# Interface substitutions in an antibody Fv against 4-aminobutyrate aminotransferase

The target is 4-aminobutyrate aminotransferase from Gammaproteobacteria, and the sequence used may represent a single domain. Its site combines a patch of β-strands with neighbouring loops and the start of a helix.

Target sequence: MKDGLLAIAEKHPEIGDVRGLGAMIAIELFEDGDHNKPDAKLTAEIVARARDKGLILLSCGPYYNVLRILVPLTIEDAQIRQGLEIISQCFDEAKQ

Starting Fv: VH: QVQLVQSGAEVKKPGSSVKVSCKASGYTFTNYVISWVRQAPGQGLEWIGGIDPKFDVVNYNAKFQGRVTITVDKSTTTAYMELSSLRSEDTAVYFCARVVYPGKDDQEDVWGQGTTVTVSS VL: DIQMTQSPSSLSASVGDRVTITCKASQSVFDWLAWYQQKPGKAPKFLIYAASRRVSGVPDRFSGSGSGTDFTLTISSLQPEDFATYFCQQEFETPSTFGQGTKLEIK

Predicted structure:
């Protein structure tokens, strides 16, 4: 999961940091990759778009610019690929 | 200088509402989250909620959701916290604070002076 | 909600002592952890953000460490003005939550 999210981050400068600890992954979003500019609006948009595609993400962090992903320990590779595809689509669509 | 200046102390009856203001100056208001925190006499700190003025993104502690409204007025660089249906346990000092974030150039500690709200019959 | 548990609840120390206060989160908050100092009748004073970074103007005798669930505030050589109550706060998950506080008193 984390390596797939890092690959998505290469195409999307708004993803400023990807962190993982156990089954939880956190992704910080920034306006144009500028770490002085946390992007709560984009974060809320990704949450909404992902929900519409059947993926539940949560926003968190003190500037509400963090996507939280809880990965079940029993998750299968096909589910990981589907989740990564949905996330990539959400970021691509938000650019438009 | 960076400042947050809050409205004055209030004495309220149960069932009424209070609206506390927090006037910001000396920095770019929309670049920082404003958080609201309260402290009952002799007690610890309790987070009420926060607002990102740039995007009007508001988050509340669910304990207060339904009774609290947090807003900003960008033209006056002022944040507001309104708490309704007041109870005696809402007696506290209410603080606004500018939230520090990694990566920001300005890392200063900025709190309002506090607003004492006393709820008594 | 993420519960923040501080240890100890109170501590007596002398000027010049090294003091360590711990904070444990009920689940990971990564490094979204802050430390505050508060004196009676005053607003809290922000000391440490992002677990280990000092706020502007905070003396370098204050240091923070840790990540995930276990965090430490250290005062390397206690000064008279450091006698206060100290709080940790997680800023990762809504609602943001504070530890119960650690009262640091003069011995």
């Amino acid at each position: 999961m984390k390596d797939g999210l890092l690959a998505i981050a290469e195409k999307h400068p708004e993803i400023g940091d990807v962190r993982g600890l156990g089954a939880m992954i956190a992704i910080e979003l920034f306006e144009d990759g500028d770490h002085n500019k946390p992007d709560a609006k984009l974060t809320a948009e990704i949450v909404a778009r992902a929900r519409d595609k059947g993926l539940i993400l949560l926003s968190c962090g003190p500037y509400y610019n963090v996507l939280r992903i809880l990965v079940p320990l029993t998750i299968e590779d096909a589910q990981i690929r589907q989740g990564l595809e949905i996330i990539s689509q959400c970021f691509d669509e938000a650019k438009q | 200088q960076v400042q947050l200046v809050q409205s004055g102390a209030e004495v309220k009856k149960p069932g009424s509402s209070v609206k506390v203001s927090c006037k910001a100056s000396g920095y770019t208001f929309t670049n920082y989250v404003i958080s609201w925190v309260r402290q009952a006499p002799g007690q610890g700190l309790e987070w009420i909620g926060g607002i990102d003025p740039k995007f009007d993104v508001v988050n509340y502690n669910a304990k207060f959701q339904g009774r609290v409204t947090i807003t900003v007025d960008k033209s006056t660089t002022t944040a507001y916290m309104e708490l309704s249906s007041l109870r005696s346990e809402d007696t506290a000092v209410y603080f606004c604070a500018r939230v520090v974030y990694p990566g920001k150039d300005d890392q200063e500690d900025v709190w309002g002076q506090g607003t004492t709200v006393t709820v008594s019959s | 909600d993420i519960q923040m548990t501080q240890s100890p609840s109170s501590l007596s120390a002398s000027v010049g002592d090294r003091v360590t206060i711990t904070c444990k989160a009920s689940q990971s908050v990564f490094d979204w952890l802050a430390w505050y100092q508060q004196k009676p009748g005053k607003a809290p004073k922000f000391l440490i953000y992002a677990a280990s970074r000092r706020v502007s103007g905070v003396p370098d005798r204050f240091s923070g460490s840790g990540s995930g669930t276990d965090f430490t505030l250290t005062i390397s050589s206690l000064q008279p003005e450091d006698f206060a109550t100290y709080f940790c706060q997680q800023e990762f998950e809504t609602p943001s939550t504070f530890g119960q506080g650690t009262k640091l008193e003069i011995k």

All structures and binding outcomes here are computed predictions, with no experimental measurements behind them. Numbering is sequential along each chain and follows no antibody scheme. Binder residues are marked VH or VL, and unmarked residues belong to the target. Each step is made on, and compared with, the best design so far.

## VH CDR2 and CDR3

Step 1 is VH Phe55Met + VH Asn59Asp. The phenylalanine lies against target Asp39, Ala40 and Lys41, and the asparagine against Tyr64. If this pair is engineered into the Fv, the target is predicted to find it a looser partner, so the starting design stays. The variant cannot be placed reliably on the target. Loss of the ring or the added charge could be responsible.

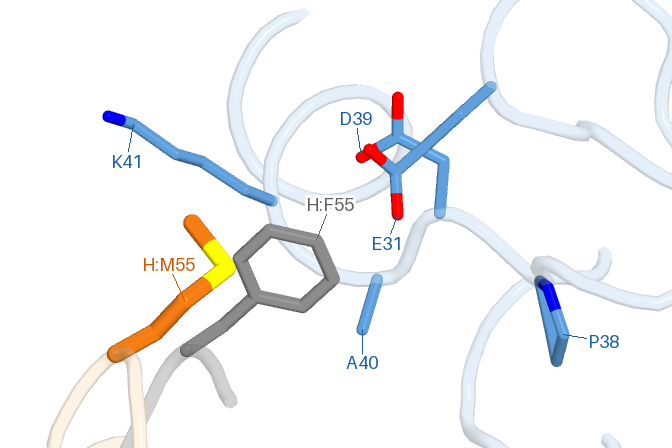
VH Phe55Met laid onto the earlier design's pose, with the old side chain gray, the new one orange and target residues, including Asp39, Ala40 and Lys41, blue. These views use one predicted model apiece and draw its polar contacts as dashes; the discussion ignores those that don't recur across predictions.

Step 2 is VH Val100Pro + VH Tyr101Leu. The valine only grazes Tyr63, while the tyrosine hydrogen-bonds to Glu28 and Asn65 and contacts target Phe30, Pro38, Pro62 and Tyr63. With both applied, predicted binding is enhanced, and this becomes the best design so far. The leucine keeps only Pro38 and Tyr63, and VH Lys104 loses a hydrogen bond to the Asn36 backbone. However, VH Val99 now reaches Pro62, and VH Pro102 meets Pro38 and Tyr63. The loop may fit better as a whole, though neither substitution can be credited alone.

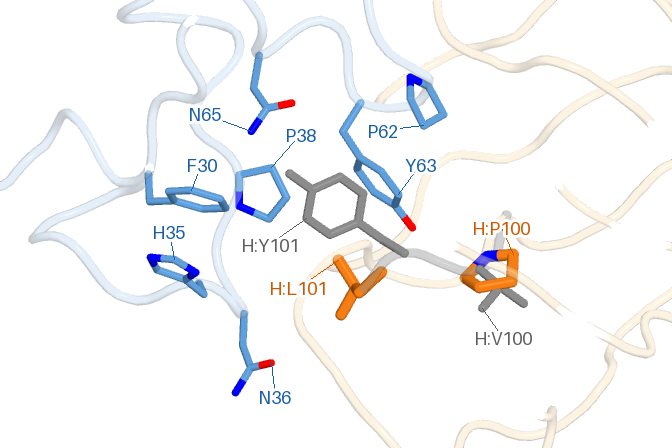
VH Val100Pro + VH Tyr101Leu beside target Phe30, Pro38, Pro62 and Tyr63.

## The VL aromatic residues and the VH flank

Step 3, VL Trp32Tyr, replaces an indole that touches Arg19, Ala26, Glu28, Pro62 and Val66. In the model it renders the Fv about equally potent at binding, and it is not carried forward. The tyrosine retains Pro62 and Val66 and hydrogen-bonds to Glu28, while VH Val99 loses Pro62. The polar bond plausibly offsets the smaller ring surface.

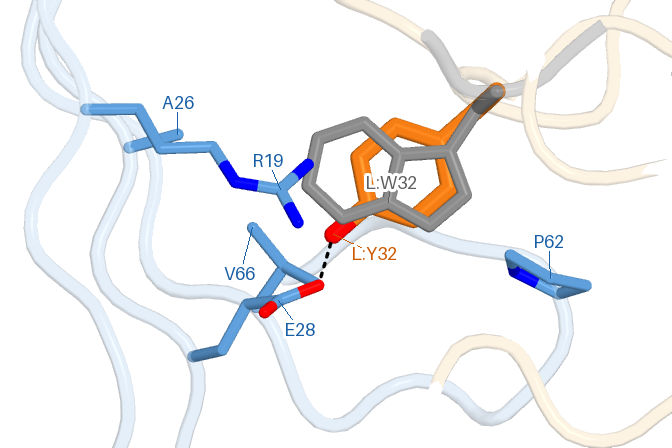
VL Trp32Tyr among target Arg19, Ala26, Glu28, Pro62 and Val66.

Step 4 is VH Tyr32Val + VL Phe92Val. The tyrosine has only marginal contact with Tyr63. The phenylalanine rests on Met24, Cys60 and Arg68, and its backbone hydrogen-bonds to that of Gly61. The change seems to hurt predicted binding severely and is dropped. No dependable model of the complex emerges, so this step cannot show which ring matters more.

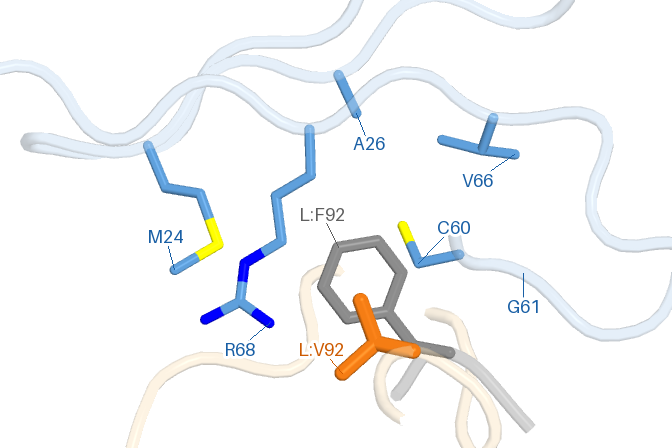
VL Phe92Val with target Met24, Cys60, Gly61 and Arg68.

Step 5, VH Phe55Pro + VL Ser28Asp, alters the ring over Asp39, Ala40 and Lys41 and a serine that skims Leu21 and Met24. The target is expected to find this variant a looser partner, and it is set aside. The aspartate contacts Met24, but the proline makes no lasting contact. VH Val57 also loses Tyr64, and VL Phe30 loses Leu21. Uncovering the start of the helix is a likely cost, although the aspartate may contribute.

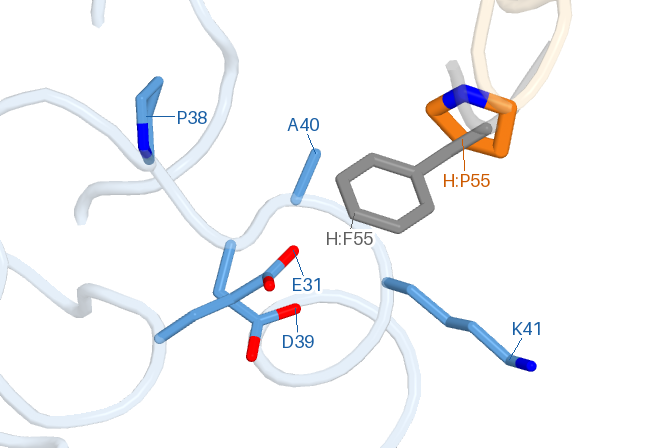
VH Phe55Pro near target Asp39, Ala40 and Lys41.

Step 6 makes VL Phe92Val alone, replacing the ring on Met24, Cys60 and Arg68. With it applied, computed binding is reduced, so phenylalanine stays. The backbone bond to Gly61 survives, but the side-chain packing disappears. VL Phe30 also loses Arg19 and Gly20, and VH Val57 loses Tyr64. Valine appears too short for this surface. The larger drop in step 4 suggests that VH Tyr32Val carries its own cost, perhaps through loop support.

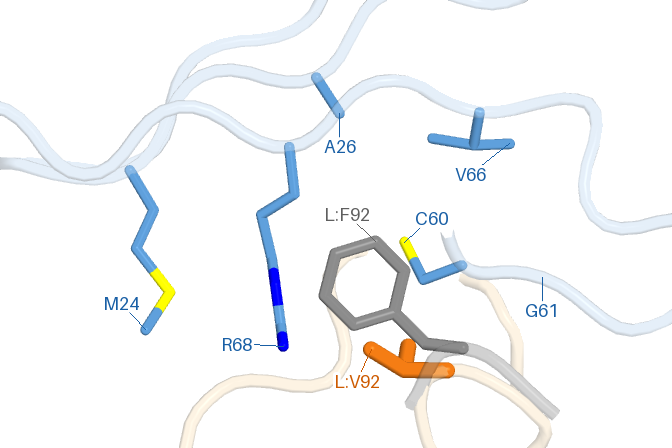
VL Phe92Val facing target Met24, Ala26, Cys60, Gly61, Val66 and Arg68.

Step 7, VL Phe30Thr, exchanges a ring spread across Arg19, Gly20, Leu21, Met24 and Ala26. It is predicted to render the Fv far less potent at binding and is rejected. The bound arrangement is too uncertain to assign contacts. Because glycine has no side chain, Gly20 probably leaves a flat patch that a phenyl ring covers and a small, polar threonine cannot.

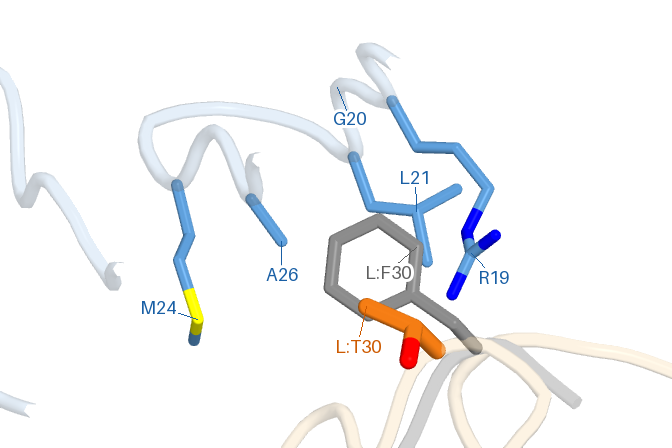
VL Phe30Thr with target Arg19, Gly20, Leu21, Met24 and Ala26.

## VH CDR2 and the target loops

Step 8, VH Asp52Tyr, replaces an aspartate that scarcely reaches Ala40 and Tyr63. The change seems to help modelled binding, and the variant becomes the best design so far. The tyrosine lies against Pro38, Ala40 and Tyr63 and hydrogen-bonds to the Pro38 backbone. It likely fills a largely nonpolar gap that a short carboxylate leaves open.

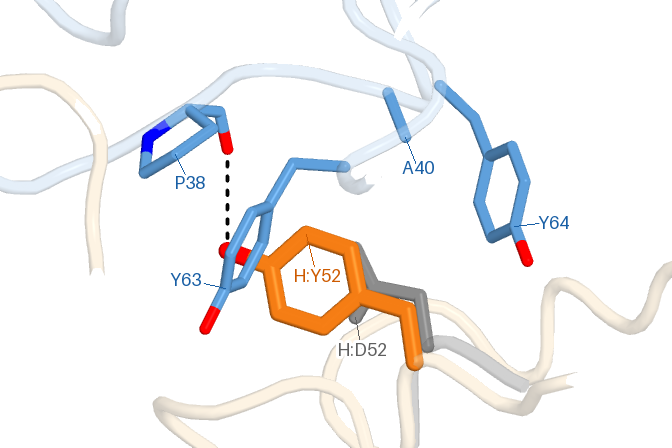
VH Asp52Tyr among target Pro38, Ala40, Tyr63 and Tyr64.

Step 9, VH Ile51Leu, concerns the adjacent residue, which only brushes Tyr64. If it is engineered in, the target is predicted to find the Fv an essentially unchanged partner, and isoleucine is retained. The leucine has no persistent target contact, consistent with a conservative exchange outside the main binding surface.

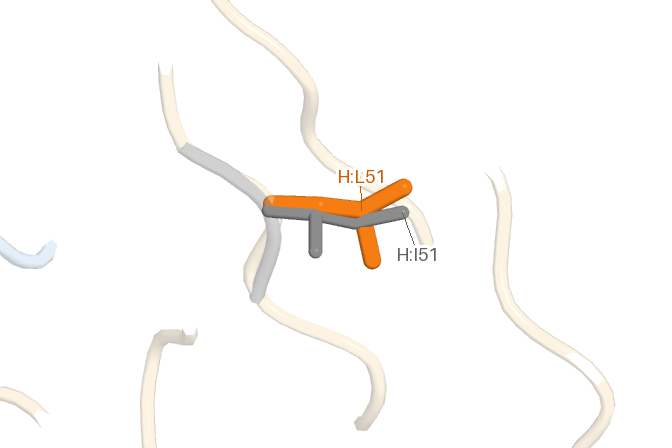
VH Ile51Leu, with no target residue near enough to be drawn.

## The strand face and adjoining loops

Step 10 is VH Lys104Tyr + VL Phe30Tyr. The lysine backbone hydrogen-bonds to Asn36, and the phenylalanine covers the patch around Gly20. With both applied, predicted binding is sharply reduced, and neither is kept. The modelling yields no trustworthy placement. An added hydroxyl may be hard to bury against the strands, but the new ring in VH could also be at fault.

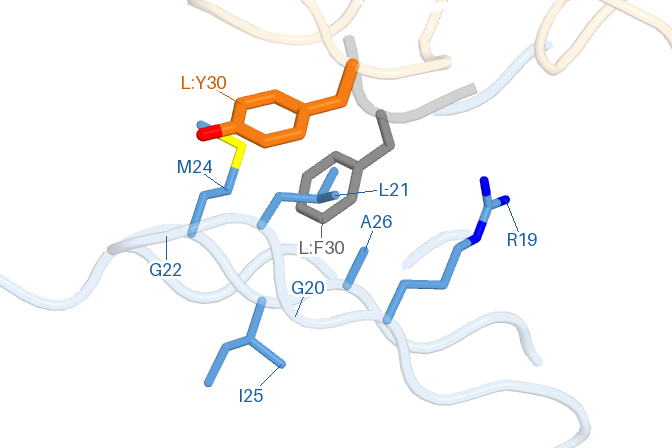
VL Phe30Tyr beside target Arg19, Gly20, Leu21, Met24 and Ala26.

Step 11, VL Glu93Asp, shortens a side chain that forms a salt bridge with Arg68. By prediction it renders the Fv neither clearly more nor less potent at binding, so glutamate stays. The aspartate makes the same salt bridge, suggesting that either length can deliver the charge.

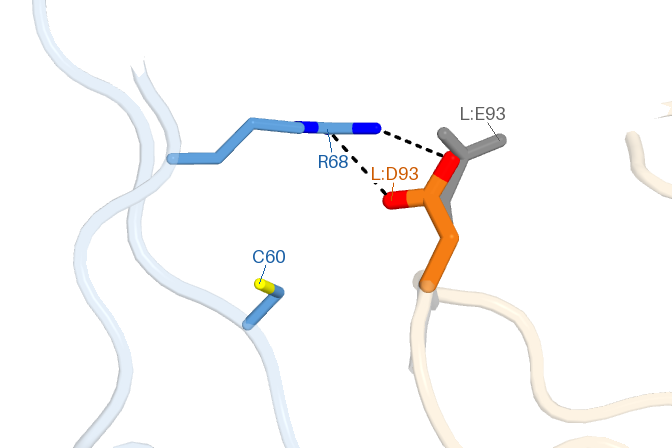
VL Glu93Asp with target Cys60 and Arg68.

Step 12 is VH Tyr52Met + VH Phe55Ile. The tyrosine engages Pro38, Ala40 and Tyr63, and the phenylalanine covers Asp39, Ala40 and Lys41. The change seems to hurt computed binding and is not adopted. Methionine keeps only Tyr63, and isoleucine only Ala40. These aliphatic side chains apparently cover the surface less well than rings, though their separate costs are unresolved.

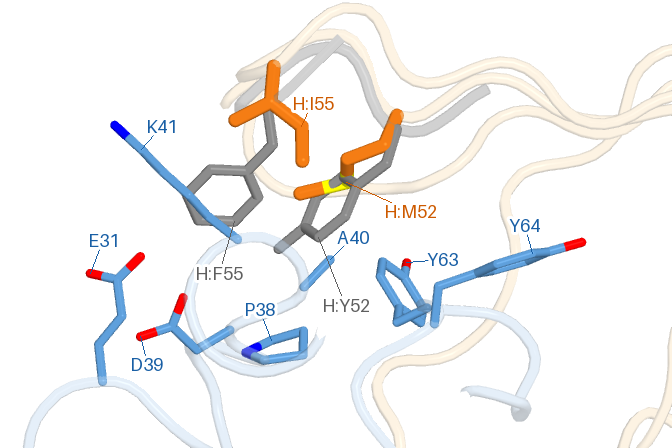
VH Tyr52Met + VH Phe55Ile near target Pro38, Asp39, Ala40, Lys41 and Tyr63.

Step 13, VH Tyr52Trp + VL Phe92Leu, alters the same tyrosine and the ring on Met24, Cys60 and Arg68. The target is expected to find this Fv a much looser partner, and it is discarded. Tryptophan preserves the tyrosine's packing but not its hydrogen bond, while leucine retains only Cys60 and the Gly61 backbone bond. Elsewhere, VH Phe55 loses Asp39, VH Asn59 gains a hydrogen bond to Tyr64, and VH Lys104 settles against Asn36. The lost VL packing echoes step 6, but the bulky indole may also disturb its neighbours.

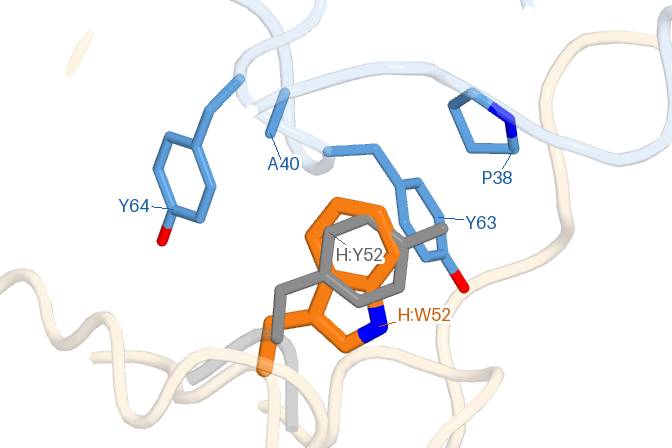
VH Tyr52Trp with target Pro38, Ala40, Tyr63 and Tyr64.

Step 14, VH Tyr52Thr + VH Lys104Glu, replaces the ring on Pro38, Ala40 and Tyr63 and the lysine whose backbone bonds to Asn36. With both applied, modelled binding is greatly reduced, and the pair is dropped. Glutamate keeps the backbone bond, whereas threonine merely grazes Tyr64. Reopening the gap filled in step 8 probably contributes, and the charge reversal may add a cost that the contacts do not show.

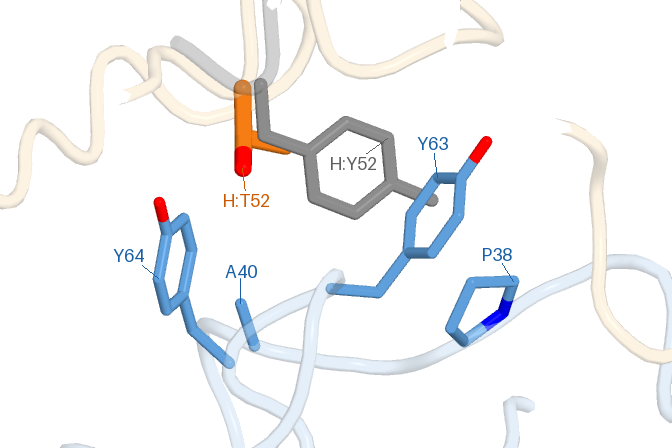
VH Tyr52Thr beside target Pro38, Ala40, Tyr63 and Tyr64.

## VL CDR1 and VH CDR2

Step 15, VL Asp31Asn, neutralizes a residue that forms a salt bridge with Arg19. It leaves the Fv about as potent in predicted binding and is not carried forward. The asparagine hydrogen-bonds to Arg19, while Tyr64 gains a hydrogen bond with the VH Gly50 backbone and contact with VH Tyr52. A negative charge therefore appears dispensable here.

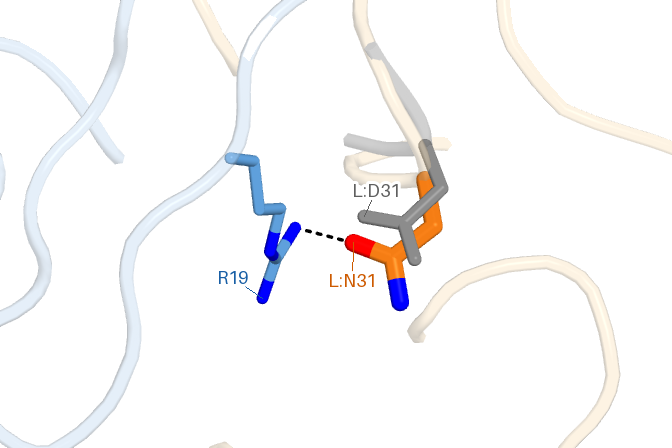
VL Asp31Asn next to target Arg19.

Step 16 is VH Phe55His + VL Trp32Tyr. The phenylalanine covers Asp39, Ala40 and Lys41, and the tryptophan touches Arg19, Ala26, Glu28, Pro62 and Val66. The change seems to do little or nothing to computed binding, so the best design so far stands. Histidine keeps the phenylalanine's contacts and hydrogen-bonds to Glu31 and the Pro38 backbone, and the tyrosine sits as in step 3. VH Tyr52 gains Tyr64, while VH Pro102 loses Pro38. Together with steps 1, 5 and 12, this suggests that a flat ring suits VH position 55 even when it is polar.

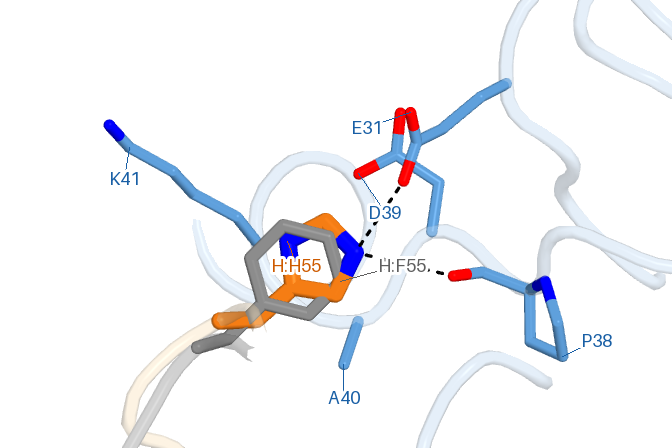
VH Phe55His among target Glu31, Pro38, Asp39, Ala40 and Lys41.

Step 17 is VH Tyr52Phe + VL Asp31Tyr. The existing tyrosine contacts Pro38, Ala40 and Tyr63 and bonds to the Pro38 backbone, and the aspartate pairs with Arg19. If both substitutions are engineered in, the target is predicted to find the Fv a tighter partner, and both are kept. VH Phe52 lacks the hydrogen bond but extends its packing to Tyr64. VL Tyr31 lies against Arg19 in place of the salt bridge, and VH Pro102 loses Pro38. Ring packing may outweigh polar bonds that must compete with water, although neither substitution is tested alone.

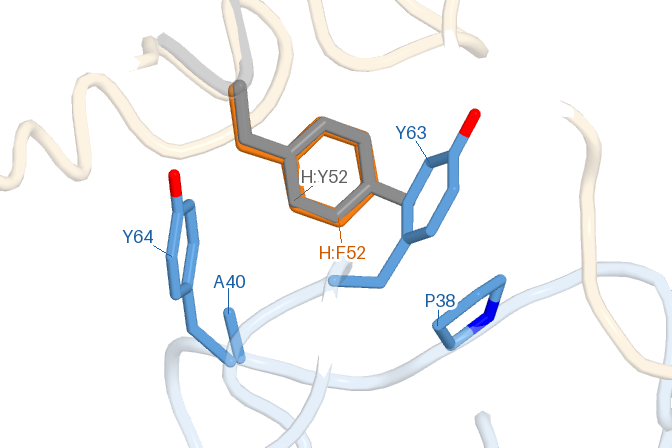
VH Tyr52Phe facing target Pro38, Ala40, Tyr63 and Tyr64.

## The whole interface

The highest-ranked variant carries VH Asp52Phe + VH Val100Pro + VH Tyr101Leu + VL Asp31Tyr relative to the start. It is predicted to bind far better than the starting Fv, and its interface is modelled with moderate confidence.

Its sequence: VH: QVQLVQSGAEVKKPGSSVKVSCKASGYTFTNYVISWVRQAPGQGLEWIGGIFPKFDVVNYNAKFQGRVTITVDKSTTTAYMELSSLRSEDTAVYFCARVPLPGKDDQEDVWGQGTTVTVSS VL: DIQMTQSPSSLSASVGDRVTITCKASQSVFYWLAWYQQKPGKAPKFLIYAASRRVSGVPDRFSGSGSGTDFTLTISSLQPEDFATYFCQQEFETPSTFGQGTKLEIK

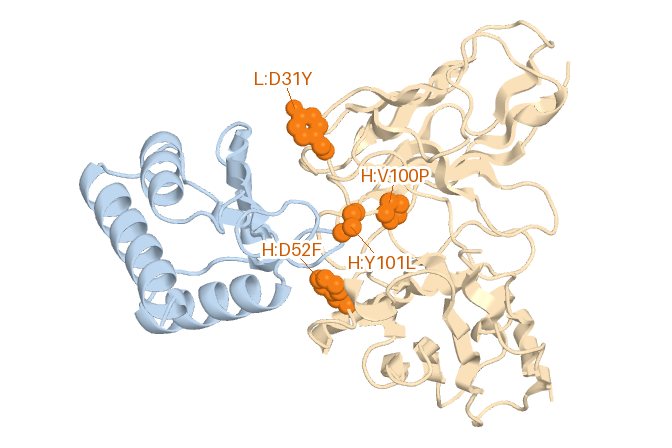
The whole final complex, with the target pale blue, the binder pale orange and side chains that differ from the start as orange spheres.

The predictions favor a binder that lays aromatic rings across both parts of this site. On the strands, they favor VL Phe30 over the Gly20 patch and VL Phe92 against Met24, Cys60 and Arg68, the two positions where a smaller residue alone weakens predicted binding. VL position 32 accepts tryptophan or tyrosine, and VL position 93 accepts either acid opposite Arg68. VL position 31 needs no charge to engage Arg19.

Over the loops and helix, the predictions favor phenylalanine or tyrosine at VH position 52 and phenylalanine or histidine at VH position 55. They also favor VH Pro100 and VH Leu101 as a pair beside Tyr63, which is held by the backbones of VH Val33 and VH Val99.

The main thing to avoid is trading the interface rings at VL positions 30 and 92 or VH positions 52 and 55 for small or aliphatic side chains, though the VH evidence comes mostly from paired substitutions. Larger rings also warrant caution, since VL Tyr30 and VH Trp52 each appear only in a pair predicted to bind far more weakly.